# Mutations in a minibinder against a histidine kinase dimerization domain

The binder covers a long, helical face of the target, a bacterial histidine kinase dimerization/phospho-acceptor domain-containing protein. Much of this surface is hydrophobic, with small glycine and alanine residues among larger aliphatic ones. It also carries a cluster of glutamine and asparagine side chains and an acidic patch.

Target sequence: SLGELTAGIAHEIQNPLNFVNNFSELNVELIEELKGIRKKVEGDRIQGIGNREQEEEILNDIRENSEKINHHGQRAASIVKGMLQHSRS

The starting design, a minibinder of 87 residues in four helices: MSRRKRTEEERELIRRLILRAILTALRGLGLDPEEYAIGVVIIAAAMISTDNEDLVELAEKAFDEADKDLTPEEVRELEEVQRAVLQ

Computed backbone of the complex, before any changes:
């Protein structure tokens, strides 16, 4: 039945979903870290290049995590596509 | 990194990021509207099947997204799939 087929495919999709979730959680944590750095810098007009480099590193990490999110999202979509193609026999 | 308790605002942002990534990937497949809706239902079923509370809660939002583009008959099919997975 449709329900049994969907449940079986649901199991295969769980891994990429967990990766998307984990990297999304990391990104939110990095955003909070960035906000903390900005609060400290906002009150001090004399900031070192180190603070800028720290922010740049966090932004780069967010970009890399976002690429992983996209990759695993595409993995999930590929599994769905395979299911849809298979059911068209 | 800190292991701080997440606020509801942070949890909502995480859920939006997940849903955006998945729906964007599905749209990239070039599916017609019916296939897209079925794909969203399949993803929602997978979310419900996890042990992750945030993903289970996100499944409701995924079903709502599918409903926007579905006929009443397709909505009924979605409800049948949802019921089959939730047992």
């Amino acid at each position: 039945s449709l329900g049994e087929l969907t449940a079986g495919i649901a199991h295969e999709i769980q891994n990429p979903l967990n990766f998307v979730n984990n990297f999304s959680e990391l990104n939110v944590e990095l955003i909070e870290e960035l906000k903390g750095i900005r609060k400290k810098v906002e009150g001090d007009r004399i900031q070192g290049i180190g603070n800028r480099e720290q922010e740049e590193e966090i932004l780069n990490d967010i970009r890399e995590n976002s690429e992983k999110i996209n990759h695993h999202g595409q993995r999930a979509a590929s599994i769905v596509k395979g299911m849809l193609q298979h059911s068209r026999s | 990194m800190s292991r701080r308790k997440r606020t509801e605002e942070e949890r909502e942002l995480i859920r939006r990021l997940i849903l955006r990534a998945i729906l964007t990937a599905l749209r990239g497949l070039g599916l017609d509207p019916e296939e897209y809706a079925i794909g969203v239902v399949i993803i929602a079923a997978a979310m419900i099947s996890t042990d992750n509370e945030d993903l289970v809660e996100l499944a409701e939002k995924a079903f709502d997204e599918a409903d926007k583009d579905l006929t009443p008959e397709e909505v009924r099919e979605l409800e049948e799939v949802q019921r089959a997975v939730l047992q």

Both the structures and the binding outcomes described here are computed, and none has been measured. Each variant is made from, and compared with, the working design, meaning the best design so far. Initially that is the starting design.

## I22W and L55S

Binder I22, in helix 1, rests against target L17, while binder L55, in helix 3, meets target N21. With both mutated, predicted binding is far weaker, and no reliable bound arrangement emerges. Tryptophan may be too bulky, or serine too small to replace leucine's packing; the pair cannot separate these effects.

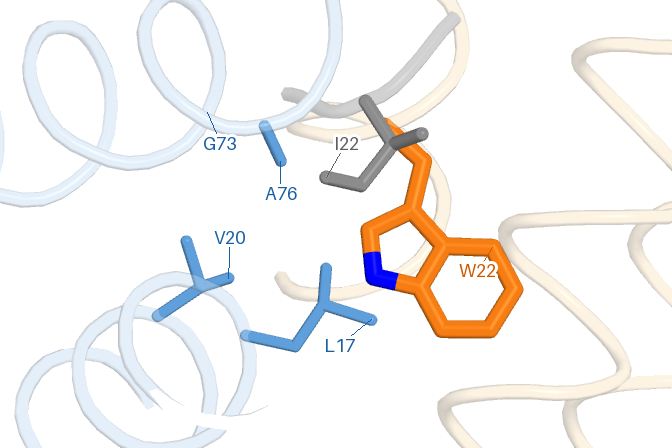
I22W beside target L17, V20, G73 and A76, with the old side chain gray, the new one orange and target residues blue. Only one of the repeated predictions is pictured each time, with dashes for its possible hydrogen bonds; a bond that most other predictions lack is treated as absent in the text.

## S49D

S49, in binder helix 2, forms a backbone hydrogen bond with target Q14. On changing it to aspartate, the modelled interface deteriorates sharply, leaving the binder's placement uncertain. A plausible cause is the cost of partly burying a negative charge among the target's neutral amides.

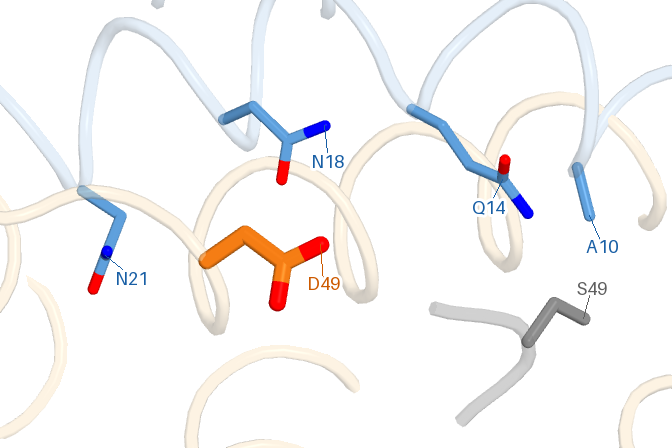
S49D overlaid on the working design's pose, near target A10, Q14, N18 and N21.

## I14H and L55F

Histidine replaces binder I14, which lies against target E25 and V28, and phenylalanine replaces the leucine facing target N21. Predicted binding is much weaker, with no dependable complex to inspect. Either ring might fit poorly in a space that suits a branched aliphatic side chain.

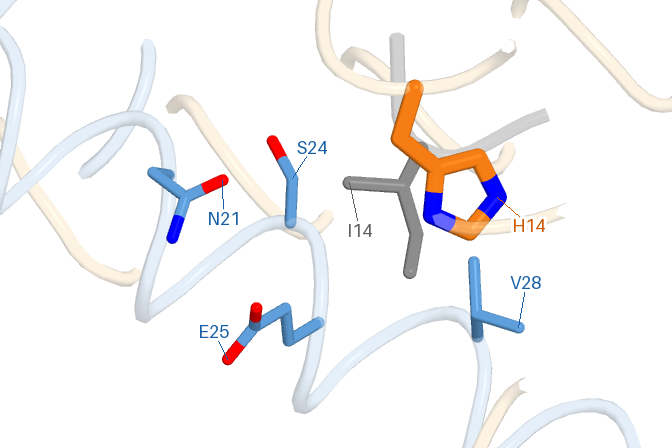
I14H superimposed on the working design's pose, with target N21, S24, E25 and V28.

## L26V and A45S

L26 in binder helix 1 contacts target A77 and V80, whereas A45 in helix 2 has no consistent partner. The modelled interface deteriorates severely, and the docking becomes uncertain. Valine's shorter reach and lower helix propensity offer one explanation, although a contribution from the serine cannot be excluded.

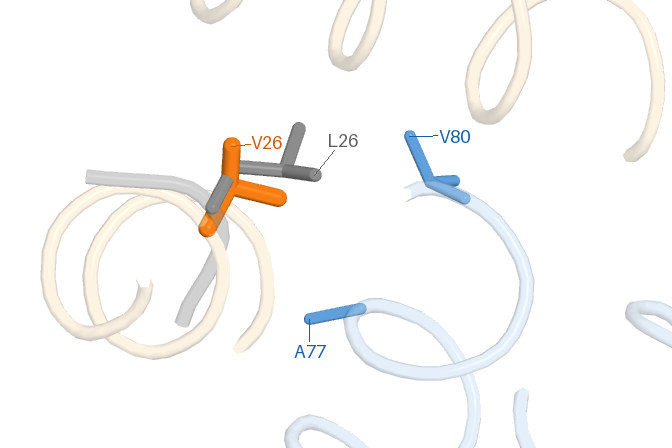
L26V opposite target A77 and V80.

## E10W and G39W

Tryptophans replace binder E10, which touches target V28 and the like-charged E32, and binder G39, which grazes target V80. This variant has far weaker predicted binding and no trustworthy placement. Glycine may leave room for helix 2 to approach the target, room that an indole would fill, but neither mutation is tested alone.

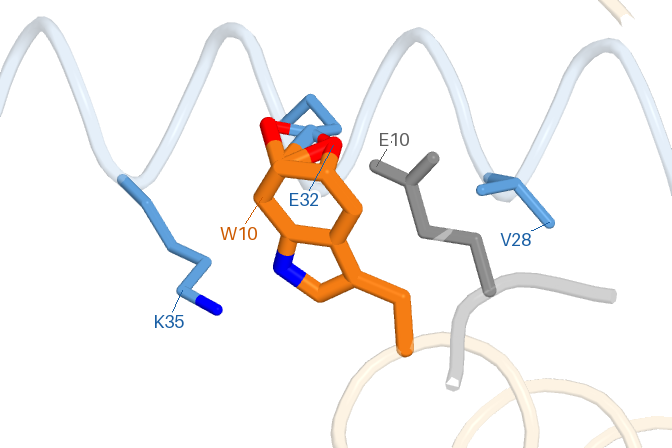
E10W near target V28, E32 and K35.

## E35N

E35 in binder helix 2 makes a salt bridge with target R88. With asparagine here, predicted binding is much weaker and the complex is poorly defined. A shorter, neutral amide cannot supply that charge pairing, which may help to position this version of the binder.

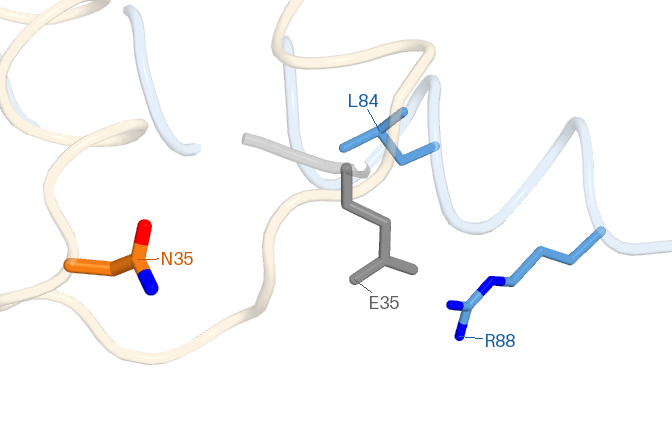
E35N laid over the working design's pose, beside target L84 and R88.

## L17A and M47K

The binder's L17 sits against target S24, and its M47 against the target's own L17. After mutation to alanine and lysine, the modelled interface deteriorates greatly, yielding no credible binding geometry. Lysine would bring a charge to a hydrophobic contact, and alanine would remove packing from helix 1; either could be responsible.

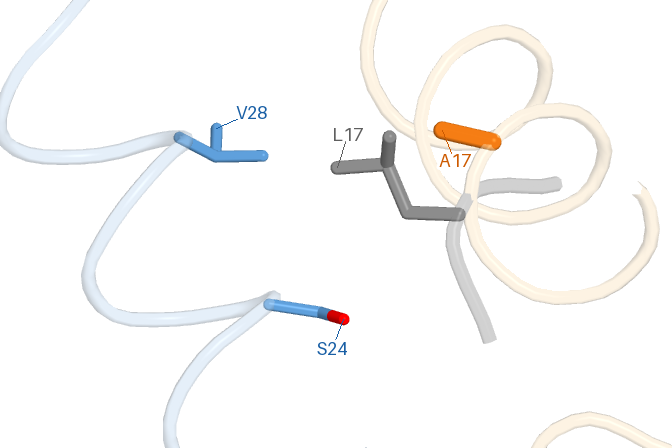
Binder L17A with target S24 and V28.

## A25W and D32Y

Binder A25 lies close against target G73 and Q74, and the binder loop residue D32 just reaches target R88. Making both aromatic leaves predicted binding far weaker, without a settled orientation. Alanine opposite glycine lets helices approach closely, so crowding by tryptophan is a reasonable suspicion, though the tyrosine may also matter.

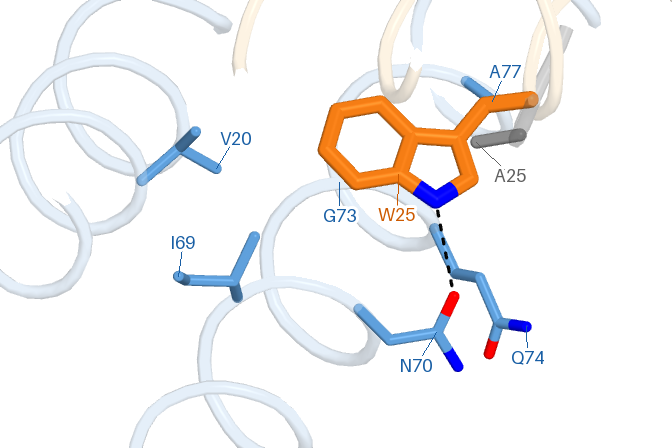
A25W among target V20, I69, N70, G73, Q74 and A77.

## L31Y

L31, in the loop after binder helix 1, leans on target L84. Tyrosine causes the modelled interface to deteriorate drastically, and its own contacts cannot be assigned with confidence. The longer, rigid ring and its hydroxyl probably suit this leucine-to-leucine contact poorly.

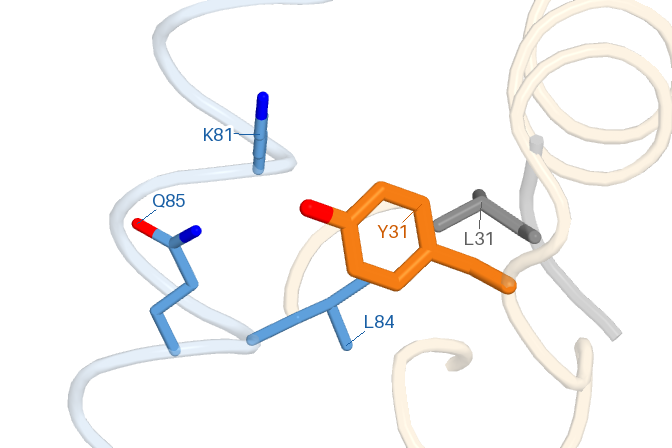
L31Y overlaid on the working design's pose, with target K81, L84 and Q85.

## E10A and A21D

This variant removes the binder glutamate beside target V28 and E32, and puts aspartate at binder A21, which lightly brushes target V20 and I69. Predicted binding is far weaker, with no convincing docked structure. Any relief of repulsion from target E32 may be outweighed by placing a carboxylate in nonpolar surroundings.

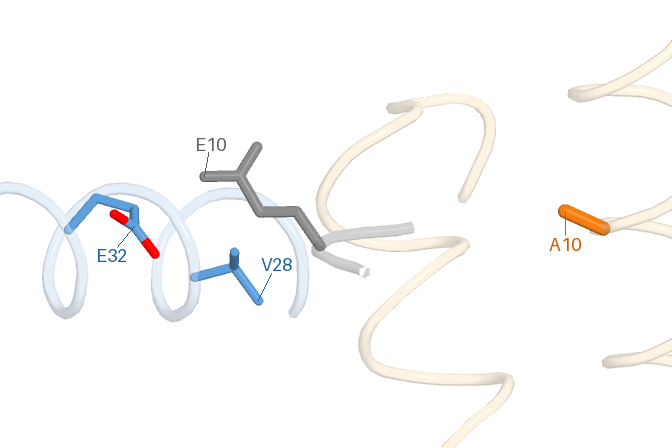
E10A superimposed on the working design's pose, near target V28 and E32.

## R6P and S49D

Binder R6, in the loop before helix 1, forms salt bridges with target E25 and E29. Its change to proline accompanies aspartate at binder S49, the backbone partner of target Q14. The modelled interface deteriorates heavily, and no reliable pose remains. Proline cannot form salt bridges, but S49D alone already produces a large loss, so the cost of R6P is unknown.

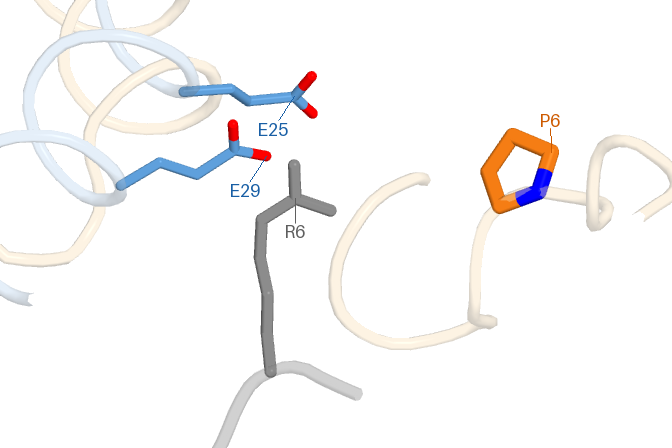
R6P laid over the working design's pose, facing target E25 and E29.

## T50S and L55Q

Binder T50, in the loop after helix 2, contacts target Q14, and binder L55 contacts target N21. With serine and glutamine in their places, predicted binding is weaker. S50 only skims target Q14 and Q55 has no persistent contact, although binder A46 gains a backbone hydrogen bond to Q14. The lost packing seems to outweigh that bond.

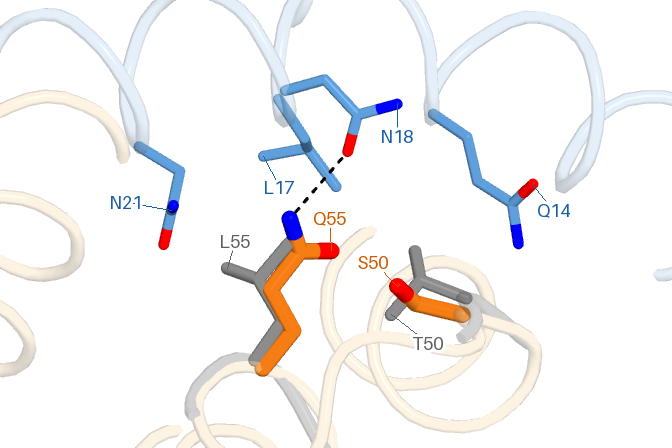
L55Q and T50S with target Q14, L17, N18 and N21.

## N52S

N52, in the loop between binder helices 2 and 3, makes only glancing contact with target N21. Serine here gives much weaker predicted binding and an unresolved placement. So slight a contact does not explain the loss; asparagine may help to shape the loop.

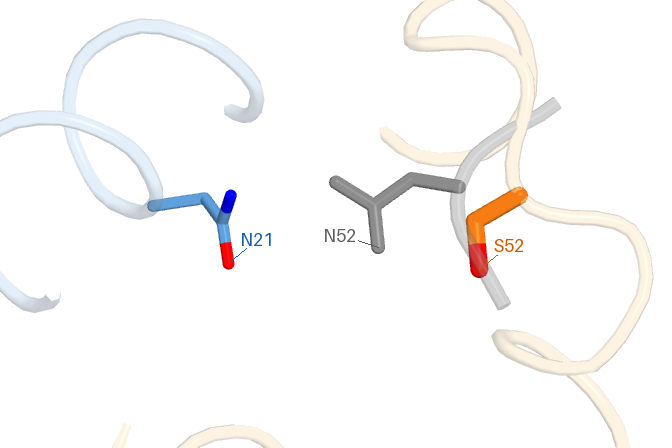
N52S overlaid on the working design's pose, next to target N21.

## S2H and L29Q

Binder S2 has no regular contact with the target, while L29 in helix 1 lies across target A77 and K81. Predicted binding is essentially unchanged, and the mutations are not kept. Binder H2 remains unengaged; Q29 retains both contacts and adds a backbone hydrogen bond with target K81. Glutamine's methylene groups apparently stand in for leucine adequately.

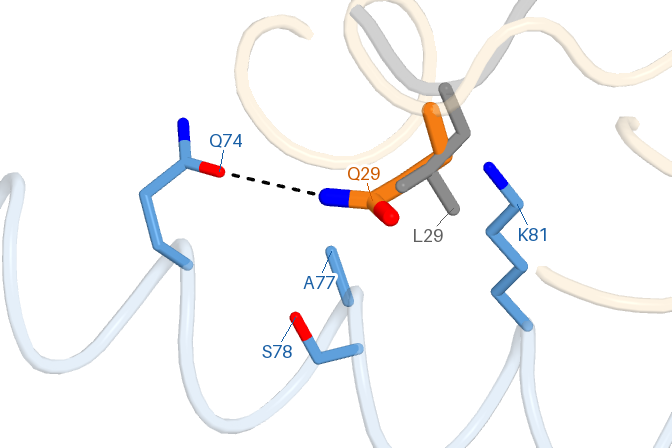
L29Q beside target Q74, A77, S78 and K81.

## L55Y and V81A

Tyrosine replaces the binder leucine next to target N21, and alanine replaces V81 in helix 4, which touches target L2. The modelled interface deteriorates. Y55 contacts target L17 and N21 and hydrogen-bonds to N18 and the L17 backbone, but A81 loses hold of the target. The salt bridge from binder E35 to target R88 and the backbone bond from binder S49 to target Q14 also disappear. Tyrosine's local gains appear insufficient to offset these scattered losses.

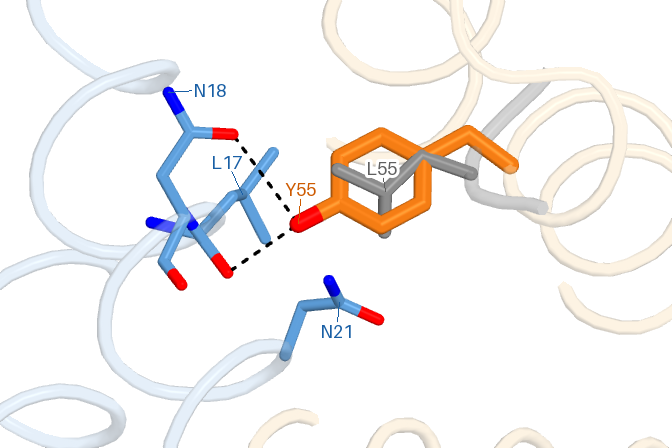
L55Y against target L17, N18 and N21.

## I18V and T50S

Binder I18, in helix 1, nestles against target V20 and N21, and binder T50 against target Q14. Each is trimmed by one carbon. Predicted binding is stronger, and this variant becomes the working design.

Both smaller residues keep their partners. Binder N52 gains a hydrogen bond to target N18, which binder L55 now also touches. Binder A46 gains a backbone hydrogen bond to target Q14 but loses contact with target A10, and the backbone bond from binder S49 to Q14 is no longer consistently seen. The trimming may let the binder settle differently against the amide cluster. Because T50S also occurs in a variant with weaker predicted binding, its effect is unclear, and neither mutation earns sole credit.

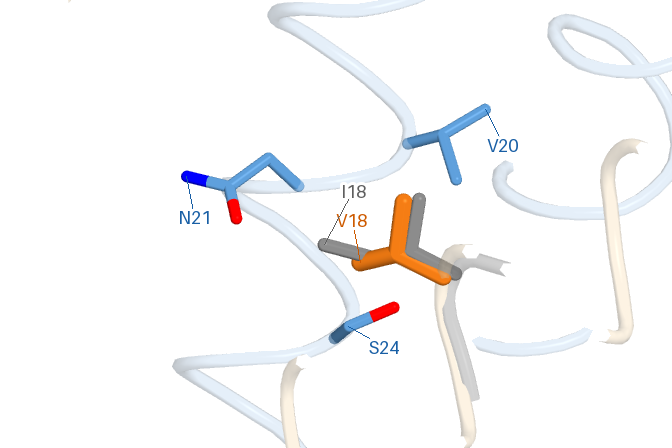
I18V with target V20, N21 and S24.

## A45V

In the new working design, A45 of binder helix 2 is marginally in contact with target L5. Valine leaves the modelled interface about as good as before and is not adopted. It does pack against L5, but this added hydrophobic contact seems to contribute little.

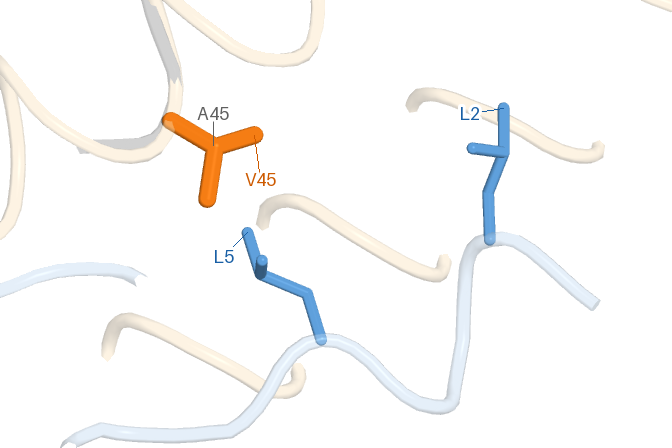
A45V near target L2 and L5.

## E34V

E34, in binder helix 2, has no lasting contact with the target. When it becomes valine, the modelled interface improves, and the mutation joins the working design. V34 has no steady partner either. Elsewhere, binder V85 now meets target L2 and T6, binder V81 leaves L2, and the salt bridge between binder E35 and target R88 is lost. Direct contacts do not explain the gain, which may reflect a small shift of the binder's helices.

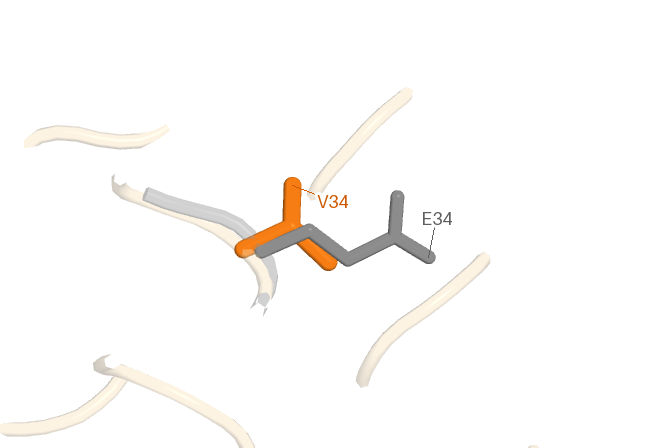
E34V, with no target residue near enough to be drawn.

## I14V and S49A

Binder I14 rests on target E25 and V28, and binder S49 now bonds to target Q14 through both backbone and side chain. With valine and alanine substituted, predicted binding holds roughly level, so the working design stands. V14 keeps both partners and adds target S24, while A49 keeps the backbone bond. Binder I42 loses its contact with target V80, and binder N52 its bond to target N18. The serine hydroxyl appears dispensable here, suggesting that the earlier S49D loss stems from aspartate's charge or size.

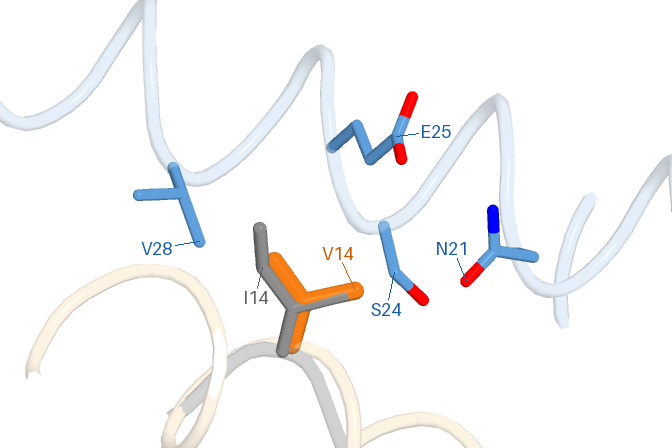
I14V alongside target N21, S24, E25 and V28.

## The design with I18V, E34V and T50S

The best design overall carries I18V, E34V and T50S. Its predicted binding is far stronger than that of the starting design, and its interface is modelled with confidence.

Final sequence: MSRRKRTEEERELIRRLVLRAILTALRGLGLDPVEYAIGVVIIAAAMISSDNEDLVELAEKAFDEADKDLTPEEVRELEEVQRAVLQ

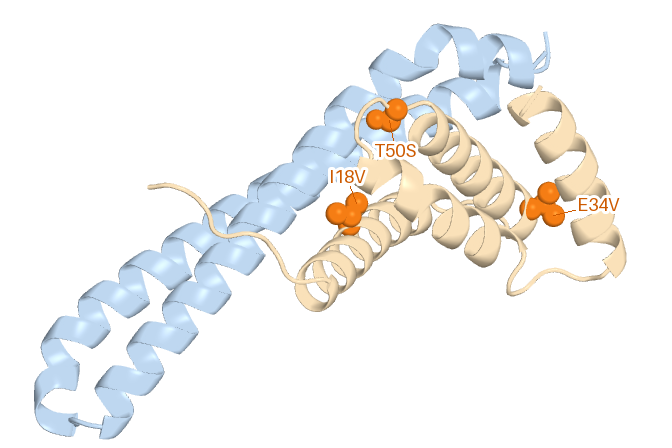
The whole final complex, with the target pale blue, the binder pale orange and the side chains changed by I18V, E34V and T50S as orange spheres.

## What the target wants from a binder

The predictions favor a hydrophobic face of modestly sized, nonaromatic side chains. On binder helix 1, L13 and I14 cover target V28, V18 meets target V20 and N21, I22 meets target L17, and L26 covers target A77 and V80. Binder L31 and I38 share target L84, while I42, I43 and M47 of helix 2 span target M83, V80 and L17. Binder V85 extends the face to target L2 and T6. Small residues appear preferable at binder positions 21, 25 and 39, although that evidence comes from paired mutations.

At the amide cluster, the models favor compact, neutral partners: binder A46, S49 and S50 against target Q14, and N52 with L55 against target N18. Binder R6 complements the acidic target residues E25 and E29. Glutamate is favored over asparagine at binder position 35 in the starting design, though the final design does without its salt bridge. Valine is favored over glutamate at binder position 34, away from the contact surface.

The predictions argue against aspartate at binder position 49, tyrosine at 31 and serine at 52, each tested alone. Less directly, they discourage aromatic bulk or new charges within the hydrophobic face, and replacing binder L55. An extra contact does not ensure stronger predicted binding; the gains here come with subtle changes that preserve the hydrophobic core of the interface.